User: My target is a single-stranded DNA-binding protein from Terriglobia, and my binder is a 75-residue minibinder.

Target: MLGLNNVQIIGNLGGAPDMKFLNDGKSHVVNFSVAVNERWKNRDGEPQERTTWLRVAAFNGIGQACAEHLSCGDGVYVEGRLQVREYEDKAGNARTSVEVVASKVRFLGRGNNHSEEKRPVPGQPKAKREQPLEPPMNESGTDSDVPF

Starting binder: SELEEFVRPFDTADDALGGLYYEGTQPGYSADEIIRELRMVADFLINEKGWSRAEVEKHFNHFAQMVREEAAAAQ

Computed backbone of the complex, before any changes:
Amino acid sequence: MLGLNNVQIIGNLGGAPDMKFLNDGKSHVVNFSVAVNERWKNRDGEPQERTTWLRVAAFNGIGQACAEHLSCGDGVYVEGRLQVREYEDKAGNARTSVEVVASKVRFLGRGNNHSEEKRPVPGQPKAKREQPLEPPMNESGTDSDVPF
Amino acid sequence: SELEEFVRPFDTADDALGGLYYEGTQPGYSADEIIRELRMVADFLINEKGWSRAEVEKHFNHFAQMVREEAAAAQ
Repeated sequence: MLGLNNVQIIGNLGGAPDMKFLNDGKSHVVNFSVAVNERWKNRDGEPQERTTWLRVAAFNGIGQACAEHLSCGDGVYVEGRLQVREYEDKAGNARTSVEVVASKVRFLGRGNNHSEEKRPVPGQPKAKREQPLEPPMNESGTDSDVPF
Repeated sequence: SELEEFVRPFDTADDALGGLYYEGTQPGYSADEIIRELRMVADFLINEKGWSRAEVEKHFNHFAQMVREEAAAAQ
């Protein structure tokens, strides 16, 4: 279980954090996706972009803080451990799930969520859960939850 | 060390041990294996990082009990 496994990402949330309680009815996990955007110019001087989507799971205290302070579009720093899970979907196909289990989170965009901010509030991004830009929030086992 | 790097980003024993507990809910870990890892991290927090024994033991006992109860329910 323990080894050197550390992932650090900075990006923006794809949707509101989703909280789920565990079987004990007290513990919970909070899930959200983070879009990591990269921009550069190629050899011809043309602007290029790449977005990498990463699923984040945050347990209990870290998760609670995320659910309270983060909304769609907010900037976030996440440090955690990369978890790669193999599973079989409903059709019997082998699938791989990739997730960052958060150990530390810092709120970066609108990063003073409890202050008198006058900018657009979290949750106003154009993307909705059913739109292609924002992936649906699903447990593993569906083809539509590629970032989740 | 691997333990030092694991615990470094955490601010509280609840988060460190809770995160380890959550990782142990994934396939491939036995209950005994998870509890051993929780004990090892808890001891490191107390002995090497100087965290409160009372606080760390409280959270260790909580997560260890959750693991035992889940293992019993799965049988």

What is the site like?

Reply: It consists mostly of strands, bordered by loops and a little helix. It mixes nonpolar target residues, such as F59, I62 and V101, with charged ones, such as E79, R81 and R85. Structures and outcomes alike are computed here, with nothing measured in a lab. The starting binder cannot be placed reliably on the target. Each design is compared with the best design so far, initially that starting sequence.

User: Is F6G in the binder likely to be harmful to binding?

Reply: Yes, likely harmful. Glycine removes an aromatic ring from helix 1 and generally loosens helices, but neither version has a dependable pose to confirm that explanation.

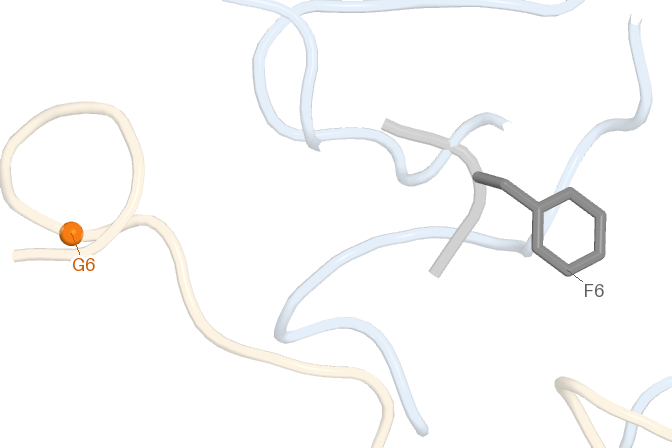
F6G, with the old binder laid onto the new pose, the old side chain gray and the new orange; target residues, otherwise blue, are too distant to draw. The close-ups each come from a single predicted structure, whose polar contacts are dashed; the discussion ignores those that don't recur across predictions.

User: Predict the outcome of D15E on complex formation.

Reply: Complex formation is predicted to be disfavoured. The replacement keeps the negative charge in helix 2 and adds one methylene. With both placements uncertain, no contact explains the loss.

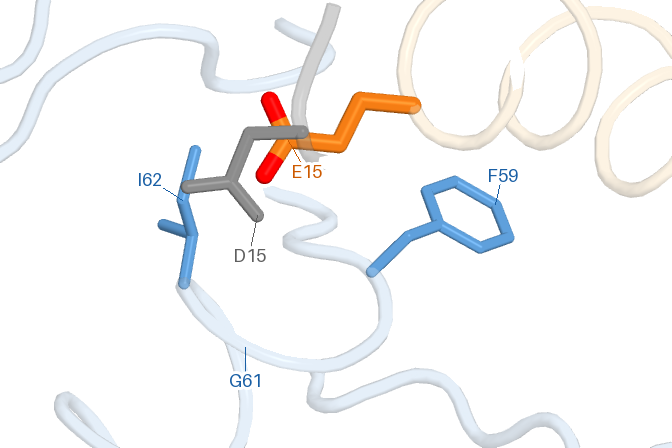
D15E with target residues F59, G61 and I62.

User: Is the E23D variant likely to gain or lose affinity?

Reply: Likely to lose affinity. This shortens an acidic side chain in helix 2. Reach may matter, but the binder's position remains unresolved.

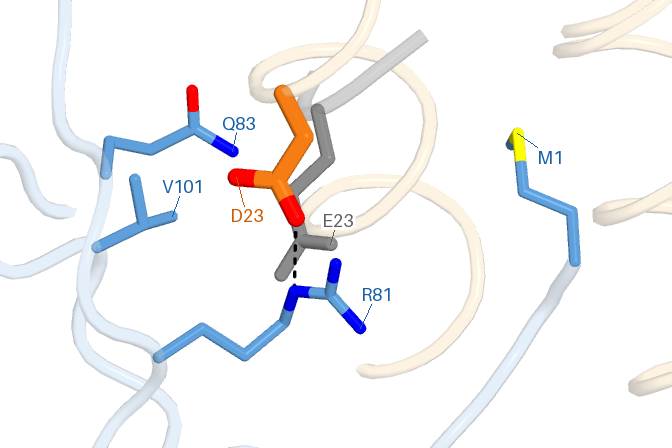
E23D with target residues M1, R81, Q83 and V101.

User: Is R8K likely to harm binding?

Reply: Yes, it probably does. Lysine keeps the positive charge in helix 1 but offers fewer hydrogen-bonding options than arginine. Neither model is reliable enough to identify a lost partner.

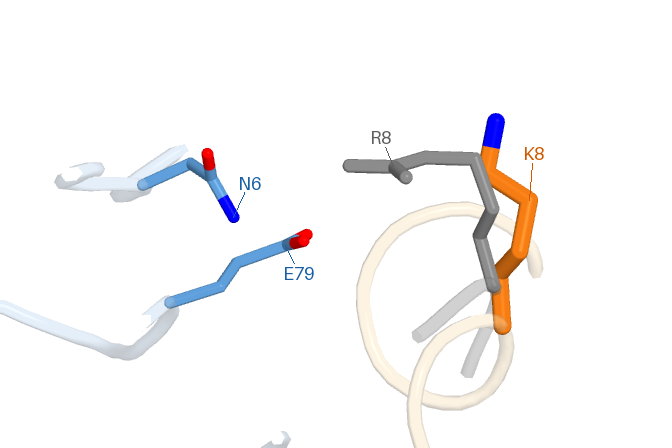
R8K with target residues N6 and E79.

User: How should F6W affect complex formation?

Reply: It is predicted to be disfavoured, again without a trustworthy pose. Since both glycine and the larger tryptophan fare worse, phenylalanine's size may suit this helix 1 position.

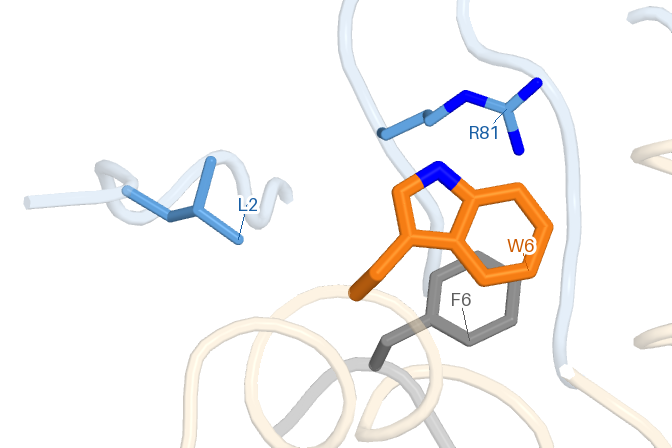
F6W with target residues L2 and R81.

User: Assess whether E5Q is likely to gain or lose affinity.

Reply: Likely to lose it, so the starting sequence remains the best design so far. An amide replaces an acid in helix 1, but the docking is too uncertain to say why that matters.

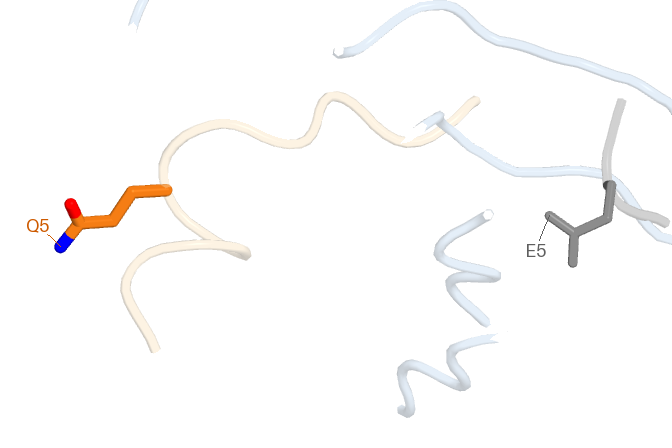
E5Q, with the old binder laid onto the new pose and no target residue near enough to draw.

User: Is E37Q likely to be harmful to binding?

Reply: No, likely beneficial. The binder now takes a well-defined pose, with Q37 in helix 3 resting against target M1. A neutral amide may be easier to accommodate beside methionine than a charged acid, although there is no reliable earlier pose for comparison. E37Q is carried forward.

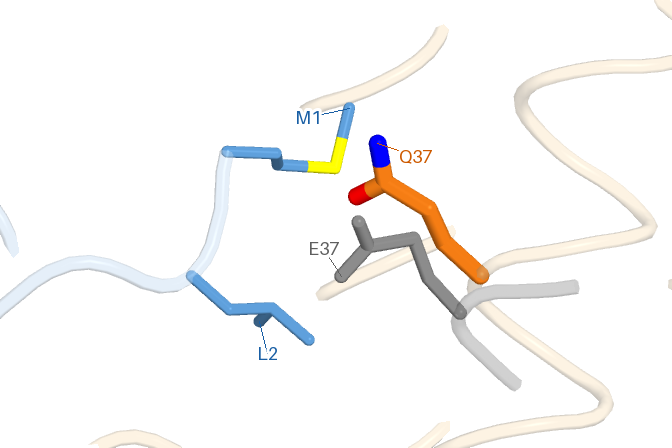
E37Q with target residues M1 and L2.

User: Predict what G18M does to complex formation.

Reply: It is predicted to be strongly disfavoured. Binder G18, in helix 2, only grazes target F59, and with methionine the defined pose disappears. The lack of a side chain may be what lets the helix approach that ring.

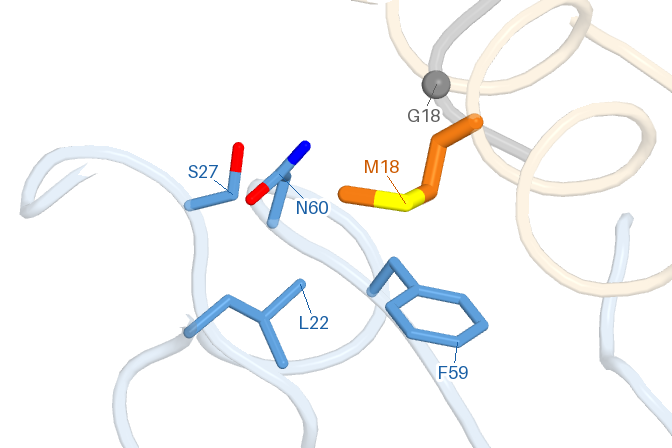
G18M with target residues L22, S27, F59 and N60.

User: Would L20V be expected to gain or lose affinity?

Reply: It is expected to lose a great deal. Binder L20, in helix 2, makes only marginal contact with target L2, yet valine leaves the placement unresolved. So light a contact hardly explains the loss. Valine's shorter, beta-branched side chain might instead disturb the binder's own helix or packing.

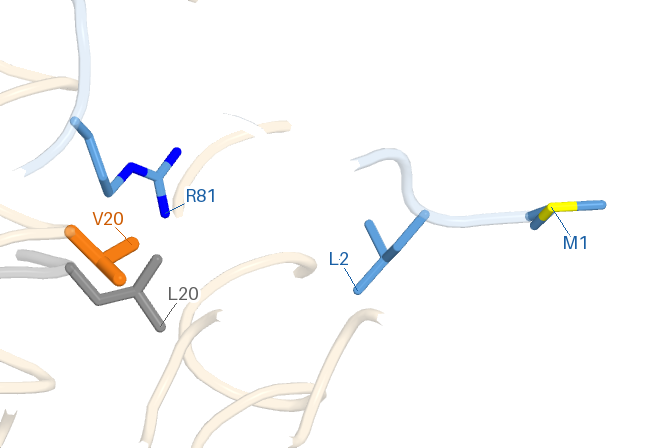
L20V with target residues M1, L2 and R81.

User: Is G18Q likely to hurt binding?

Reply: Yes, likely very harmful. Glycine's glancing contact with target F59 gives way to an uncertain pose. Polar glutamine and nonpolar methionine both fare badly here, which suggests a shortage of room.

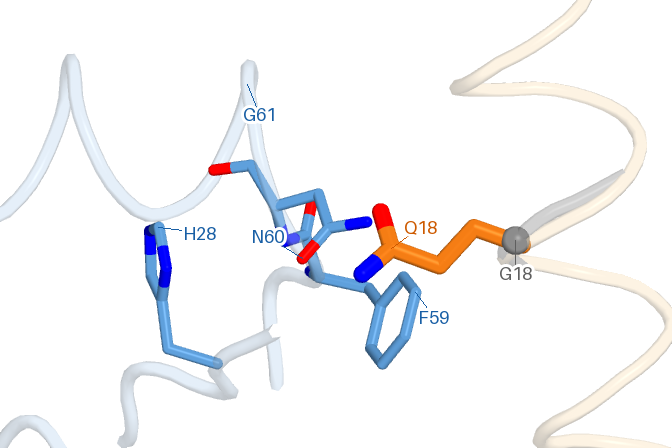
G18Q, laid onto the earlier design's pose, with target residues H28, F59, N60 and G61.

User: What is the predicted effect of P9L on complex formation?

Reply: It is predicted to be heavily disfavoured. Binder P9, in the loop after helix 1, nestles against target E79 and S103, while the leucine variant has no settled placement. Proline's compact, rigid ring may shape the loop to fit those strands.

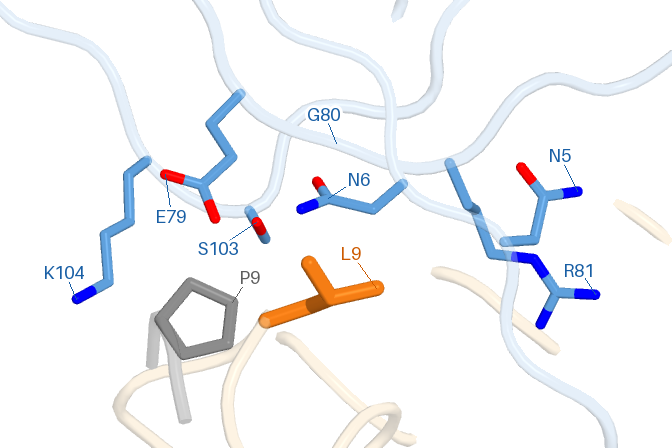
P9L with target residues including E79, R81, S103 and K104.

User: Assess whether Q26M is likely to gain or lose affinity.

Reply: Likely to gain affinity. In the loop after helix 2, binder Q26 lies against target R85 and hydrogen-bonds to it. Methionine gives up that bond but contacts both Q83 and R85 on the target. Its flexible, nonpolar chain plausibly suits the carbon stretches of those polar side chains. Q26M joins E37Q in the best design so far.

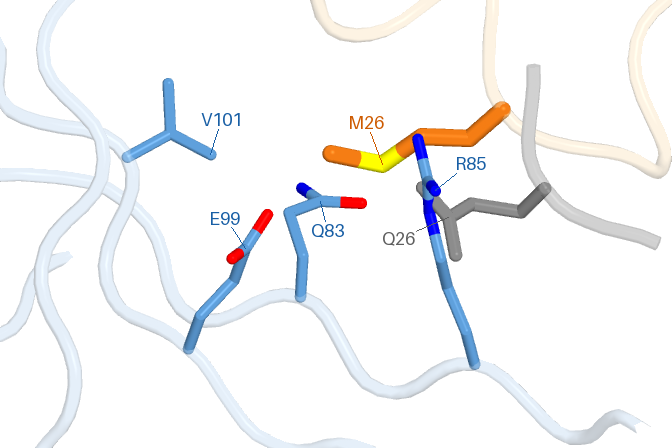
Q26M with target residues Q83, R85, E99 and V101.

User: Is P9K likely to be harmful?

Reply: Yes, a large loss of binding is predicted. Proline's fit against target E79 and S103 is replaced by no dependable pose, even though lysine could in principle pair with that glutamate. Together with P9L, this points to loop shape as the requirement.

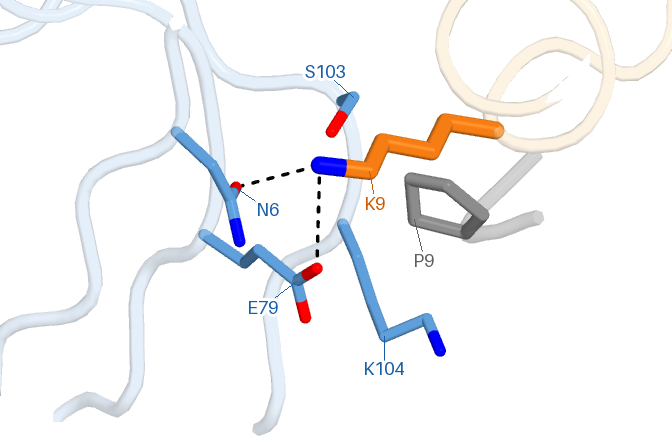
P9K with target residues N6, E79, S103 and K104.

User: Predict the outcome of P27S on complex formation.

Reply: Complex formation is predicted to be strongly disfavoured. Binder P27 just brushes target R85, and the serine variant cannot be placed with confidence. Serine frees the backbone, so it may unsettle the loop that presents the binder's neighbouring M26.

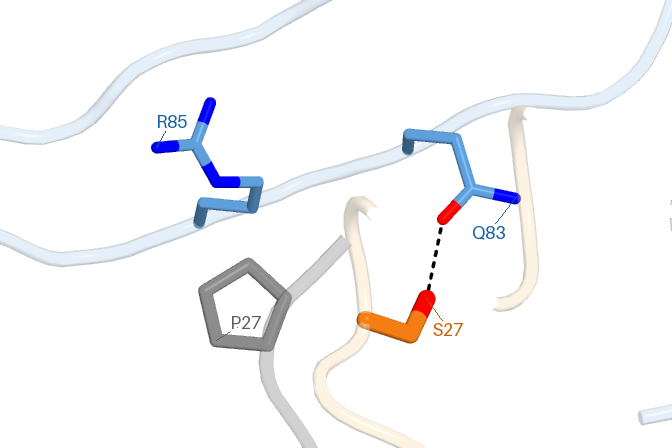
P27S with target residues Q83 and R85.

User: On the best design so far, is D15E likely to gain or lose affinity?

Reply: Likely to lose affinity, as on the starting sequence. Both aspartate and glutamate sit against target I62 from helix 2, so the contacts do not explain the difference. The shorter acid may simply fit better.

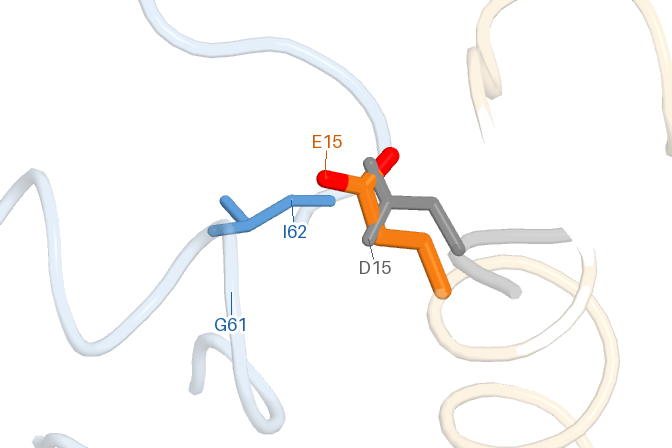
D15E with target residues G61 and I62.

User: Is G19N likely to be harmful to binding?

Reply: No, likely highly beneficial. Binder G19, in helix 2, only skims target F59, whereas asparagine hydrogen-bonds to the backbone of target A102. Its short amide suits an accessible backbone group on a strand and may anchor the helix.

Elsewhere, binder Y22 gains contact with target L22, and binder E69 forms a salt bridge with target K26. Binder E23 loses its packing against target Q83 and V101. The benefit may therefore reflect a resettled interface as well as the new bond. G19N is carried forward.

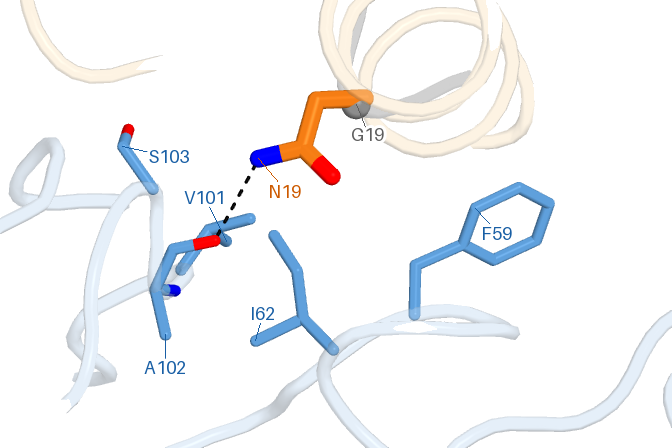
G19N with target residues F59, I62, V101, A102 and S103.

User: How should N19L affect complex formation?

Reply: It is predicted to be strongly disfavoured, so asparagine stays. Leucine lies against target V101 and S103, but its side chain cannot hydrogen-bond to the target's A102 backbone. Binder F10 also loses contact with target I62. Nonpolar bulk of similar size apparently cannot substitute for the polar anchor.

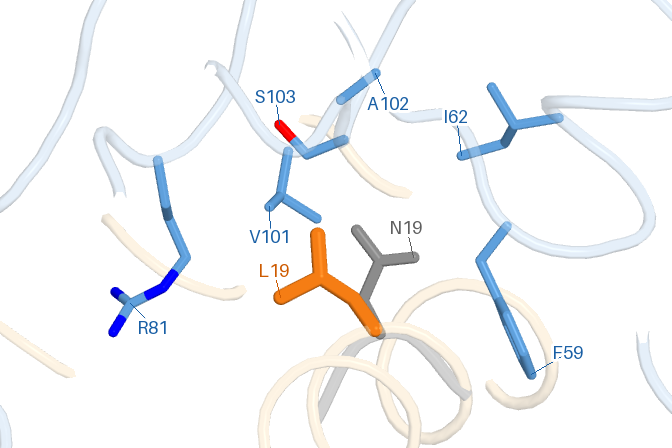
N19L with target residues F59, I62, R81, V101, A102 and S103.

User: Which design is best overall?

Reply: The one carrying G19N, Q26M and E37Q. It is predicted to bind far better than the start, with a confidently modelled interface.

Final binder: SELEEFVRPFDTADDALGNLYYEGTMPGYSADEIIRQLRMVADFLINEKGWSRAEVEKHFNHFAQMVREEAAAAQ

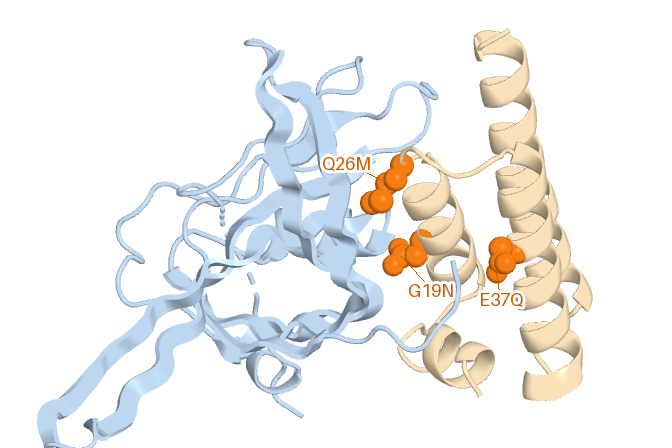
The whole final complex, with the target pale blue, the binder pale orange and side chains that differ from the start as orange spheres.

User: What does this target want from a binder?

Reply: The predictions favour a short amide at binder position 19, bonded to the target's A102 backbone, with aromatic residues covering the nonpolar surface nearby. Binder Y21, Y22 and F63 all meet target F59, with Y22 also reaching target L22, V29, A57 and V101. Binder F10 covers target I62 and S103, and binder F6 lies against target L2 and R81. Of these aromatics, only F6 is tested by replacement.

Complementary charges add to that packing. Binder R8, D11, E23 and E69 form salt bridges with target E79, K104, R81 and K26, respectively. The predictions also favour methionine at binder position 26, against target Q83 and R85, and neutral glutamine at 37, although its contact with target M1 is absent from the final interface.

They favour keeping the binder's G18 tiny, its P9 and P27 loops rigid and its L20 in place, and avoiding leucine at 19. Even conservative replacements call for care: E5Q, R8K and E23D are predicted to weaken the starting binder, and D15E to weaken binding in both backgrounds.